Engineer: The target is a UBC core domain-containing protein from unclassified Theionarchaea, possibly just one domain of it: MSLAAGINVLPERIAQEYLLFRRDAPSFSIVGQDMTHYIGFIAGRGLYRDGIFPIELEMTENYPYDPPIVTIWSKIWHPNLKSKDPPLIIHWEGGKPVHWDFDIHIITSDWLPGNNLLMVIRKLQLLLSCFDNPSVETAFNPNDPINPDAARQYKKDVDRFKKTARDWIRTYSTWDNFWTIKNRIVSRPPR

The starting design is a 64-residue minibinder: MSAAELRALERVNDLKNGLLYRAGEVIPENVPSKAERDRQQARVFRLVEKAADRLQRRLERRAR

Computed backbone of the complex, before any changes:
């Protein structure tokens, strides 16, 4: 160990995570030649079936001591995923995608340097796959919501909650949306 | 859910994601009409979703 923490670990960590993604995240690819920047999707299951959820992941300067930047490029109705109010609204109408950031516990209060990008993808996959699963507190948890509006609707009127979630999937989480977003991201100037 | 069951579910999800991604790359190269590409993509979505649901239900029954 020849350097301060973070400098030597990051290059070796970048290569390790790239190999993990090639093996275990087949719907993701690096942006251009940047092994710290990923774009891909998760296909939903259960309630979130038919949804293609675009995910952008960026290692930050102090990664993994700081969490990555994670961007979901579609609007989602879910108690444990909350889109921030966007500073830039790219309306889907007129061929522009909606841009949303989100918060989840793993990349906010629960991040640890031992976490990695694949773990973020695994958590997101569970959140979008395990509705009505007996293990709901670990994958779908309306009792500790980061999106309290969705959690309240779920508790008060589950049929209305499901309809809103399904309507948002049909509107925002489409196949065409993903490819439009991917093409725009790969056309950006390098970070 | 056991660790083995969770790992199996993860591999089902990875397979679904990979097949859909691969179809998105391959179908446009081999099918010039957008309408036909959309039809083939919709068919692939249905088949992959059906297979993933069947496998997931089998895993859920074994967990009981």

Where does it sit?

Analyst: Its two helices lie across the target's strand residues F41, A43 and I52, with the target's R45, R122 and Q125 toward one end and its W175 and W179 toward the other. All structures and binding changes here are computed predictions, not measurements. Each variant is compared with the template, the best design so far.

Engineer: Take N17->E. The binder's N17, in helix 1, hydrogen-bonds to the target's A43 backbone and Q125.

Analyst: That is predicted to impair binding. Glutamate keeps those bonds and adds packing on the target's F41, I42 and A43, so the contacts alone don't explain it. Enclosing a longer, charged side chain there may be costly.

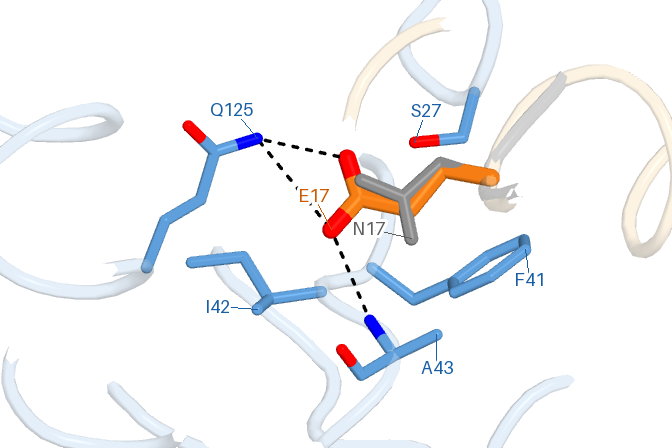
Binder N17->E near target F41, A43 and Q125, with the old side chain gray, the new one orange and target residues blue. The close-ups each come from a single predicted structure, whose polar contacts are dashed; the text goes by what most predictions agree on, which may be fewer bonds.

Engineer: What about L20->R/F45->Q? The binder's L20, in helix 1, rests on the target's F41, and its F45, in helix 2, on the target's I52 and W175.

Analyst: It scores far below the template, and no reliable pose emerges. Putting charged and polar groups against a hydrophobic patch is a plausible cause, but neither mutation can be blamed individually.

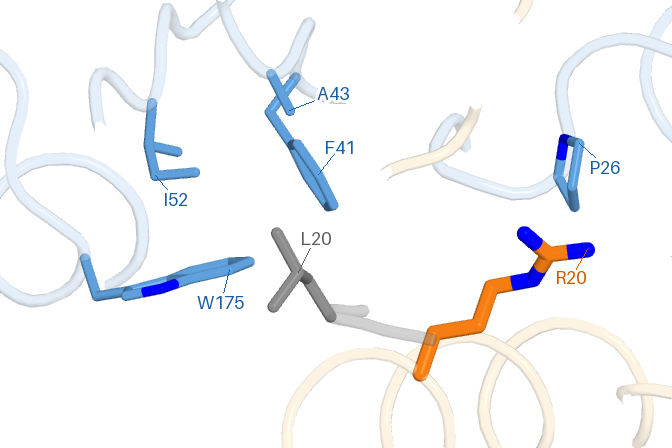
Binder L20->R near target F41, I52 and W175.

Engineer: And P28->Y? That proline, in binder helix 1, has no consistent contact with the target.

Analyst: The mutation is predicted to improve binding greatly, and this variant becomes the template. Tyrosine lies against the target's W179 and hydrogen-bonds to its N183. Elsewhere, binder R37 gains a salt bridge to target D176, and binder V44 meets target W175. The ring probably extends the interface, while removing proline may also help the helix.

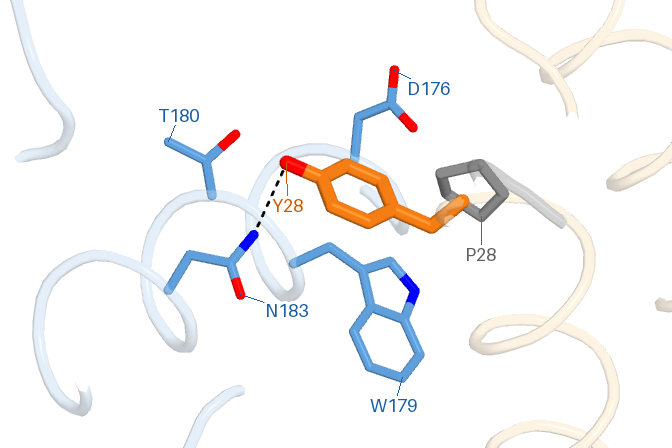
Binder P28->Y near target W179 and N183, with the old binder overlaid on the new pose.

Engineer: Consider N17->L/G18->E. Binder N17 has its bonds to the target's A43 backbone and Q125, while G18 only grazes the target's P26.

Analyst: Predicted binding is severely impaired, with no dependable pose. Leucine's side chain cannot make asparagine's hydrogen bonds, and glutamate adds bulk and charge where glycine had none. Either could be responsible.

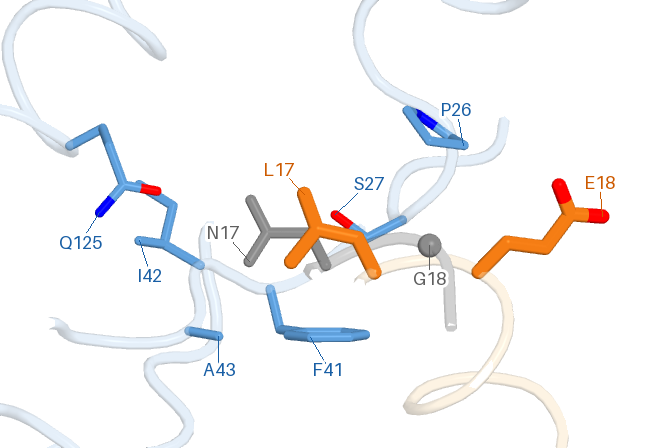
Binder N17->L/G18->E near target P26, A43 and Q125.

Engineer: How does Q41->Y/F45->D fare? In binder helix 2, Q41 now touches the target's W175 and hydrogen-bonds to its D176. Binder F45 sits against the target's D50, I52 and W175.

Analyst: It scores above the template and replaces it. Binder Y41 keeps glutamine's contacts and adds a hydrogen bond to target W179. Binder D45 trades packing for a hydrogen bond to target W175, despite lying near the like-charged target D50. Binder Q56 also gains a bond to target S135, while binder M1 and V44 lose their packing. The tryptophans may suit partners that offer hydrogen bonds as well as packing, though the credit belongs to the pair.

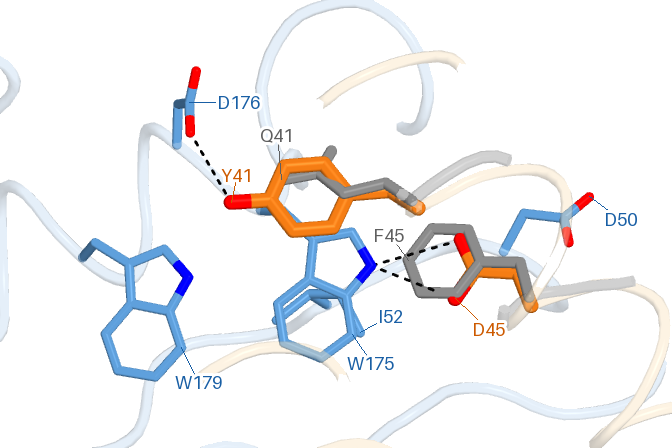
Binder Q41->Y/F45->D near target D50, W175, D176 and W179.

Engineer: What happens with E25->D/E49->R? Binder E25, in helix 1, leans on target W179, and binder E49, in helix 2, forms a salt bridge with target R45.

Analyst: The pair is predicted to impair binding. Aspartate still reaches target W179, but the new arginine only brushes target D50. Binder Y28 gains packing on target D176, while binder L6 loses its contact with target L126 and binder K16 its packing on target A43 and R45. A positive charge near target R45 may be unfavorable, although the aspartate could contribute too.

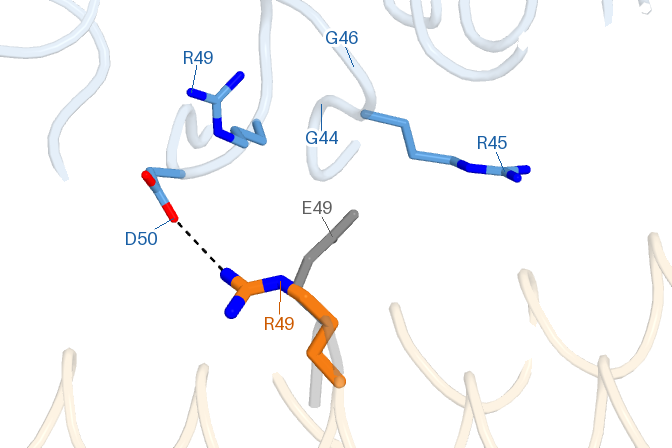
Binder E49->R near target R45, R49 and D50.

Engineer: Take Y21->M. This helix 1 tyrosine nestles among the target's S27, F41, F178 and W179 and hydrogen-bonds to its K182.

Analyst: It scores level with the template, which stays. Methionine packs against the same residues without the hydrogen bond, suggesting that filling this hydrophobic space matters more than the hydroxyl.

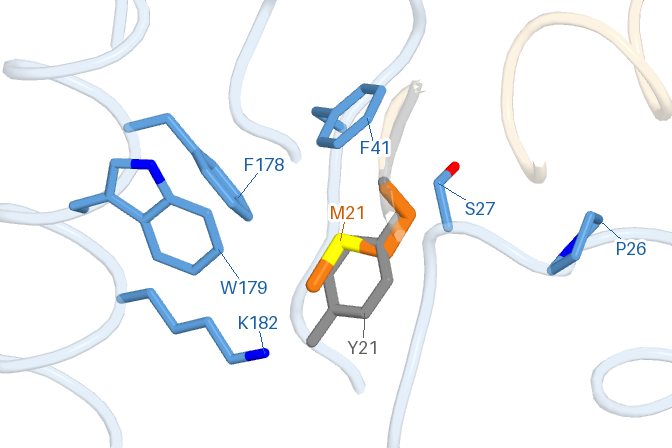
Binder Y21->M near target F41, F178, W179 and K182.

Engineer: And N17->W, replacing the binder asparagine that bonds to the target's A43 backbone and Q125?

Analyst: That is predicted to impair binding sharply. Tryptophan contacts the target's F41 and A43, but the hydrogen bonds disappear and the binder shifts. Despite new contacts from binder D14 and Y21, binder N13 loses the target's R45 and Q125. The ring seems too large for this spot.

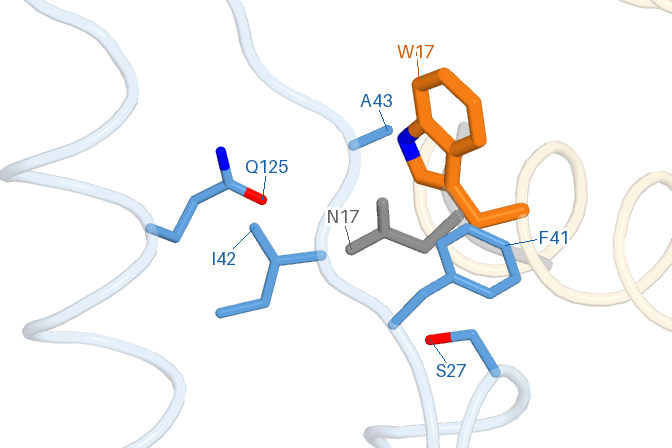
Binder N17->W near target F41, A43 and Q125.

Engineer: What of Y28->H? Binder Y28 lies on target W179 and hydrogen-bonds to target N183.

Analyst: Predicted binding hardly changes, so tyrosine stays. Histidine keeps the W179 packing without the N183 bond. That bond therefore looks dispensable, and the earlier gain more likely comes from ring packing, losing proline, or both.

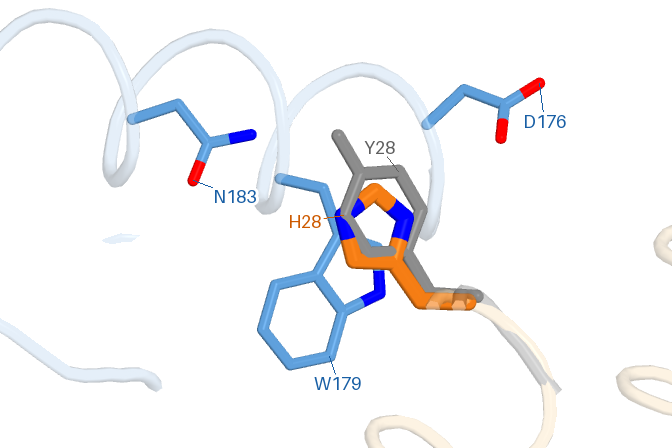
Binder Y28->H near target W179 and N183.

Engineer: How about E60->T? Binder E60, late in helix 2, hydrogen-bonds to the target's loop residue S135.

Analyst: The variant scores about the same and is not kept. Threonine makes no lasting contact, and binder Q56 also loses its bond to that serine. These peripheral bonds probably contribute little, since water can replace them.

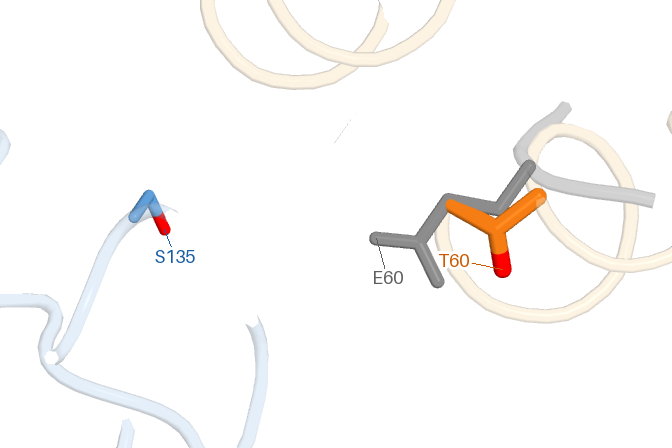
Binder E60->T near target S135.

Engineer: Consider D38->E. Binder D38, in helix 2, sits close to the like-charged target D176.

Analyst: It neither improves nor impairs predicted binding appreciably, and the template stands. Glutamate leaves a negative charge beside target D176, so any repulsion presumably remains. Binder Q56 and E60 lose their bonds to target S135, again at no apparent cost.

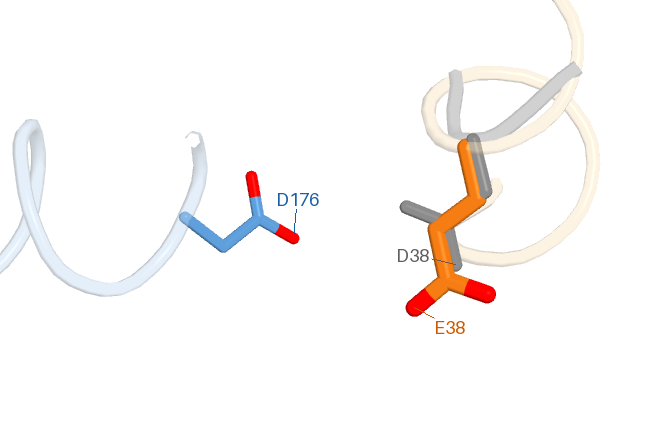
Binder D38->E near target D176.

Engineer: And N17->Q/R37->F? Binder N17 bonds to the target's A43 backbone and Q125, and binder R37, in helix 2, pairs with target D176.

Analyst: This falls far below the template, with no trustworthy pose. Glutamine keeps the amide but is longer, which may spoil a close fit, as the other replacements at 17 suggest. Phenylalanine also cannot form the salt bridge, so the cause remains unresolved.

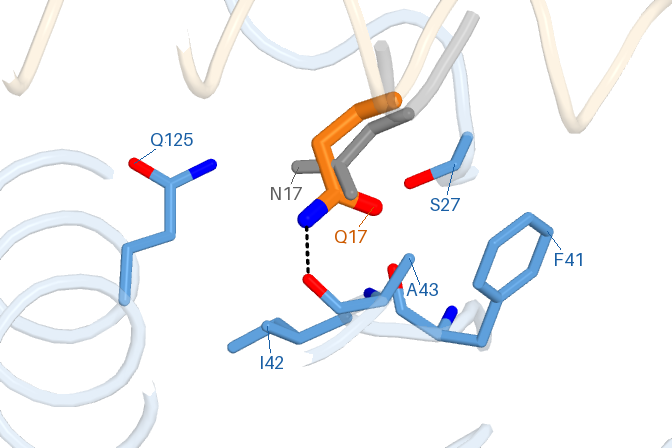
Binder N17->Q near target F41, A43 and Q125.

Engineer: What does K16->V/E49->Q do? Binder K16, in helix 1, packs against the target's A43 and like-charged R45 and hydrogen-bonds to its G44 backbone. Binder E49 has its salt bridge to target R45.

Analyst: It scores on a par with the template, so neither mutation is carried forward. Valine retains packing on target R45. Glutamine hydrogen-bonds to the target's G44 backbone and R45 and touches its R49, and binder M1 regains contact with target V136. Neutral hydrogen bonds and less repulsion may offset the lost salt bridge.

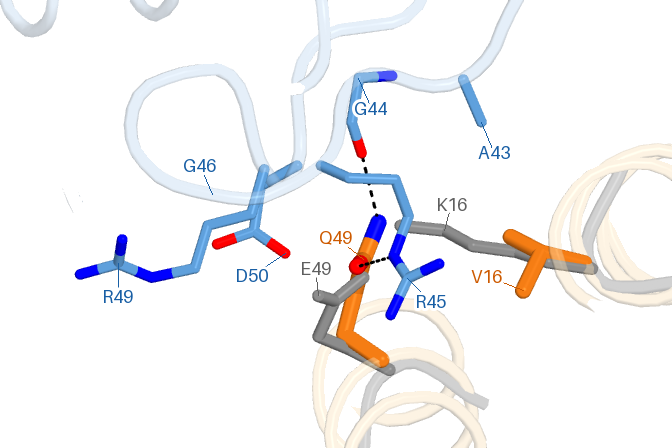
Binder K16->V/E49->Q near target G44, R45 and R49.

Engineer: Take N13->Q. Binder N13, in helix 1, hydrogen-bonds to target R45 and rests against target Q125.

Analyst: The model predicts impaired binding. Glutamine bonds to the target's A43 backbone and Q125 and only packs against its R45. Meanwhile, binder K16 loses packing and binder E49 loses its salt bridge. The extra length may disturb the arrangement around target R45, outweighing the new bonds.

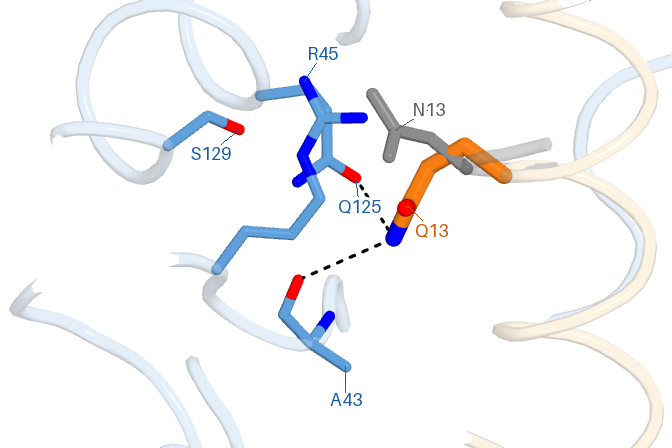
Binder N13->Q near target A43, R45 and Q125.

Engineer: What about N13->T/Y41->Q? Binder N13 contacts the target's R45 and Q125, while binder Y41 lies on the target's W175 and bonds to its D176 and W179.

Analyst: Predicted binding is greatly impaired, and the pose becomes uncertain. Branched threonine may not reproduce asparagine's bond. Glutamine at 41 works in earlier templates, but those have the binder's F45, so both rings are now absent from that patch. These explanations cannot be separated.

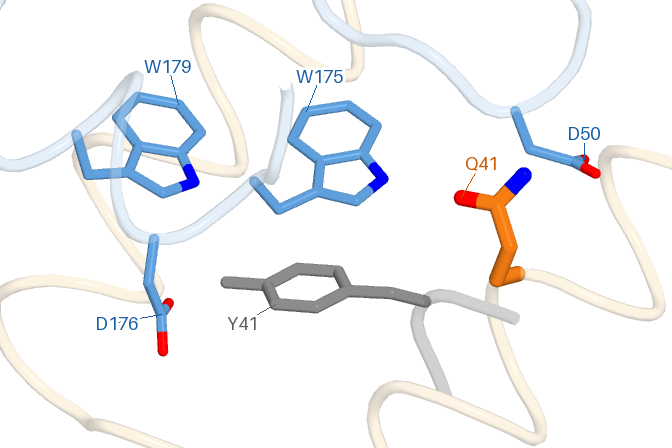
Binder Y41->Q near target W175, D176 and W179.

Engineer: And D53->E? Binder D53, in helix 2, forms a salt bridge with target R45.

Analyst: Its score is essentially unchanged, and aspartate stays. Glutamate only skims target R45, and binder L6 loses contact with target L126. This salt bridge appears expendable, perhaps because other binder residues also engage that arginine.

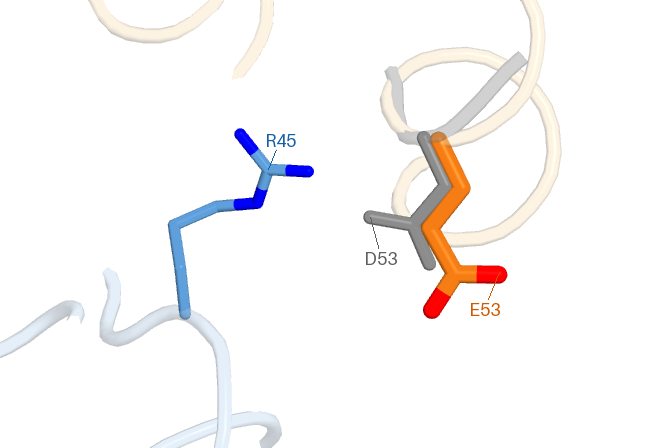
Binder D53->E near target R45.

Engineer: How does D38->P/E49->R fare? Binder D38 is near the like-charged target D176, and binder E49 pairs with target R45.

Analyst: It scores far below the template. Proline makes no stable contact, while arginine forms a salt bridge with target D50. Binder L6 loses target L126, and binder K16 loses the target's A43 and G44. Proline may distort helix 2, and both variants with arginine at 49 score lower, but neither mutation appears alone.

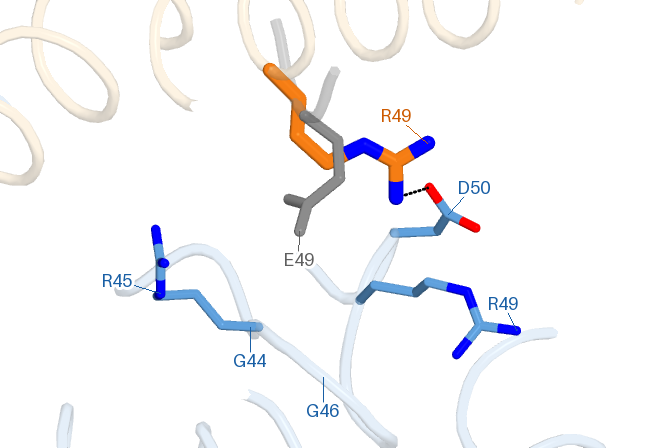
Binder E49->R near target R45, R49 and D50.

Engineer: Which design comes out best overall?

Analyst: The one carrying P28->Y/Q41->Y/F45->D, which scores far above the start and has a confidently predicted interface: MSAAELRALERVNDLKNGLLYRAGEVIYENVPSKAERDRQYARVDRLVEKAADRLQRRLERRAR

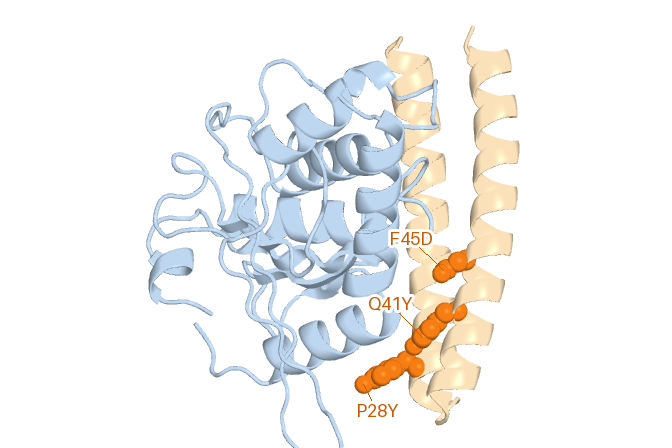
The final complex, with the target pale blue, the binder pale orange and side chains that differ from the start as orange spheres.

Engineer: So what does this target want from a binder?

Analyst: The predictions favor short, neutral amides at binder positions 13 and 17, facing the target's R45, A43 backbone and Q125. Around the target's F41, W175 and W179, they favor a bulky hydrophobic residue at 21, a ring at 28, tyrosine at 41 together with aspartate at 45, and probably leucine at 20. Binder E10 and D14 pair with target R122 but are never varied. Position 49 accepts glutamate, or glutamine alongside valine at 16, while the polar contacts from 53 and 60 seem optional.

The clearest things to avoid are longer side chains at 13 and 17 and a return to proline at 28. Arginine at 20 or 49 and proline at 38 are also suspect, though that evidence comes only from paired mutations.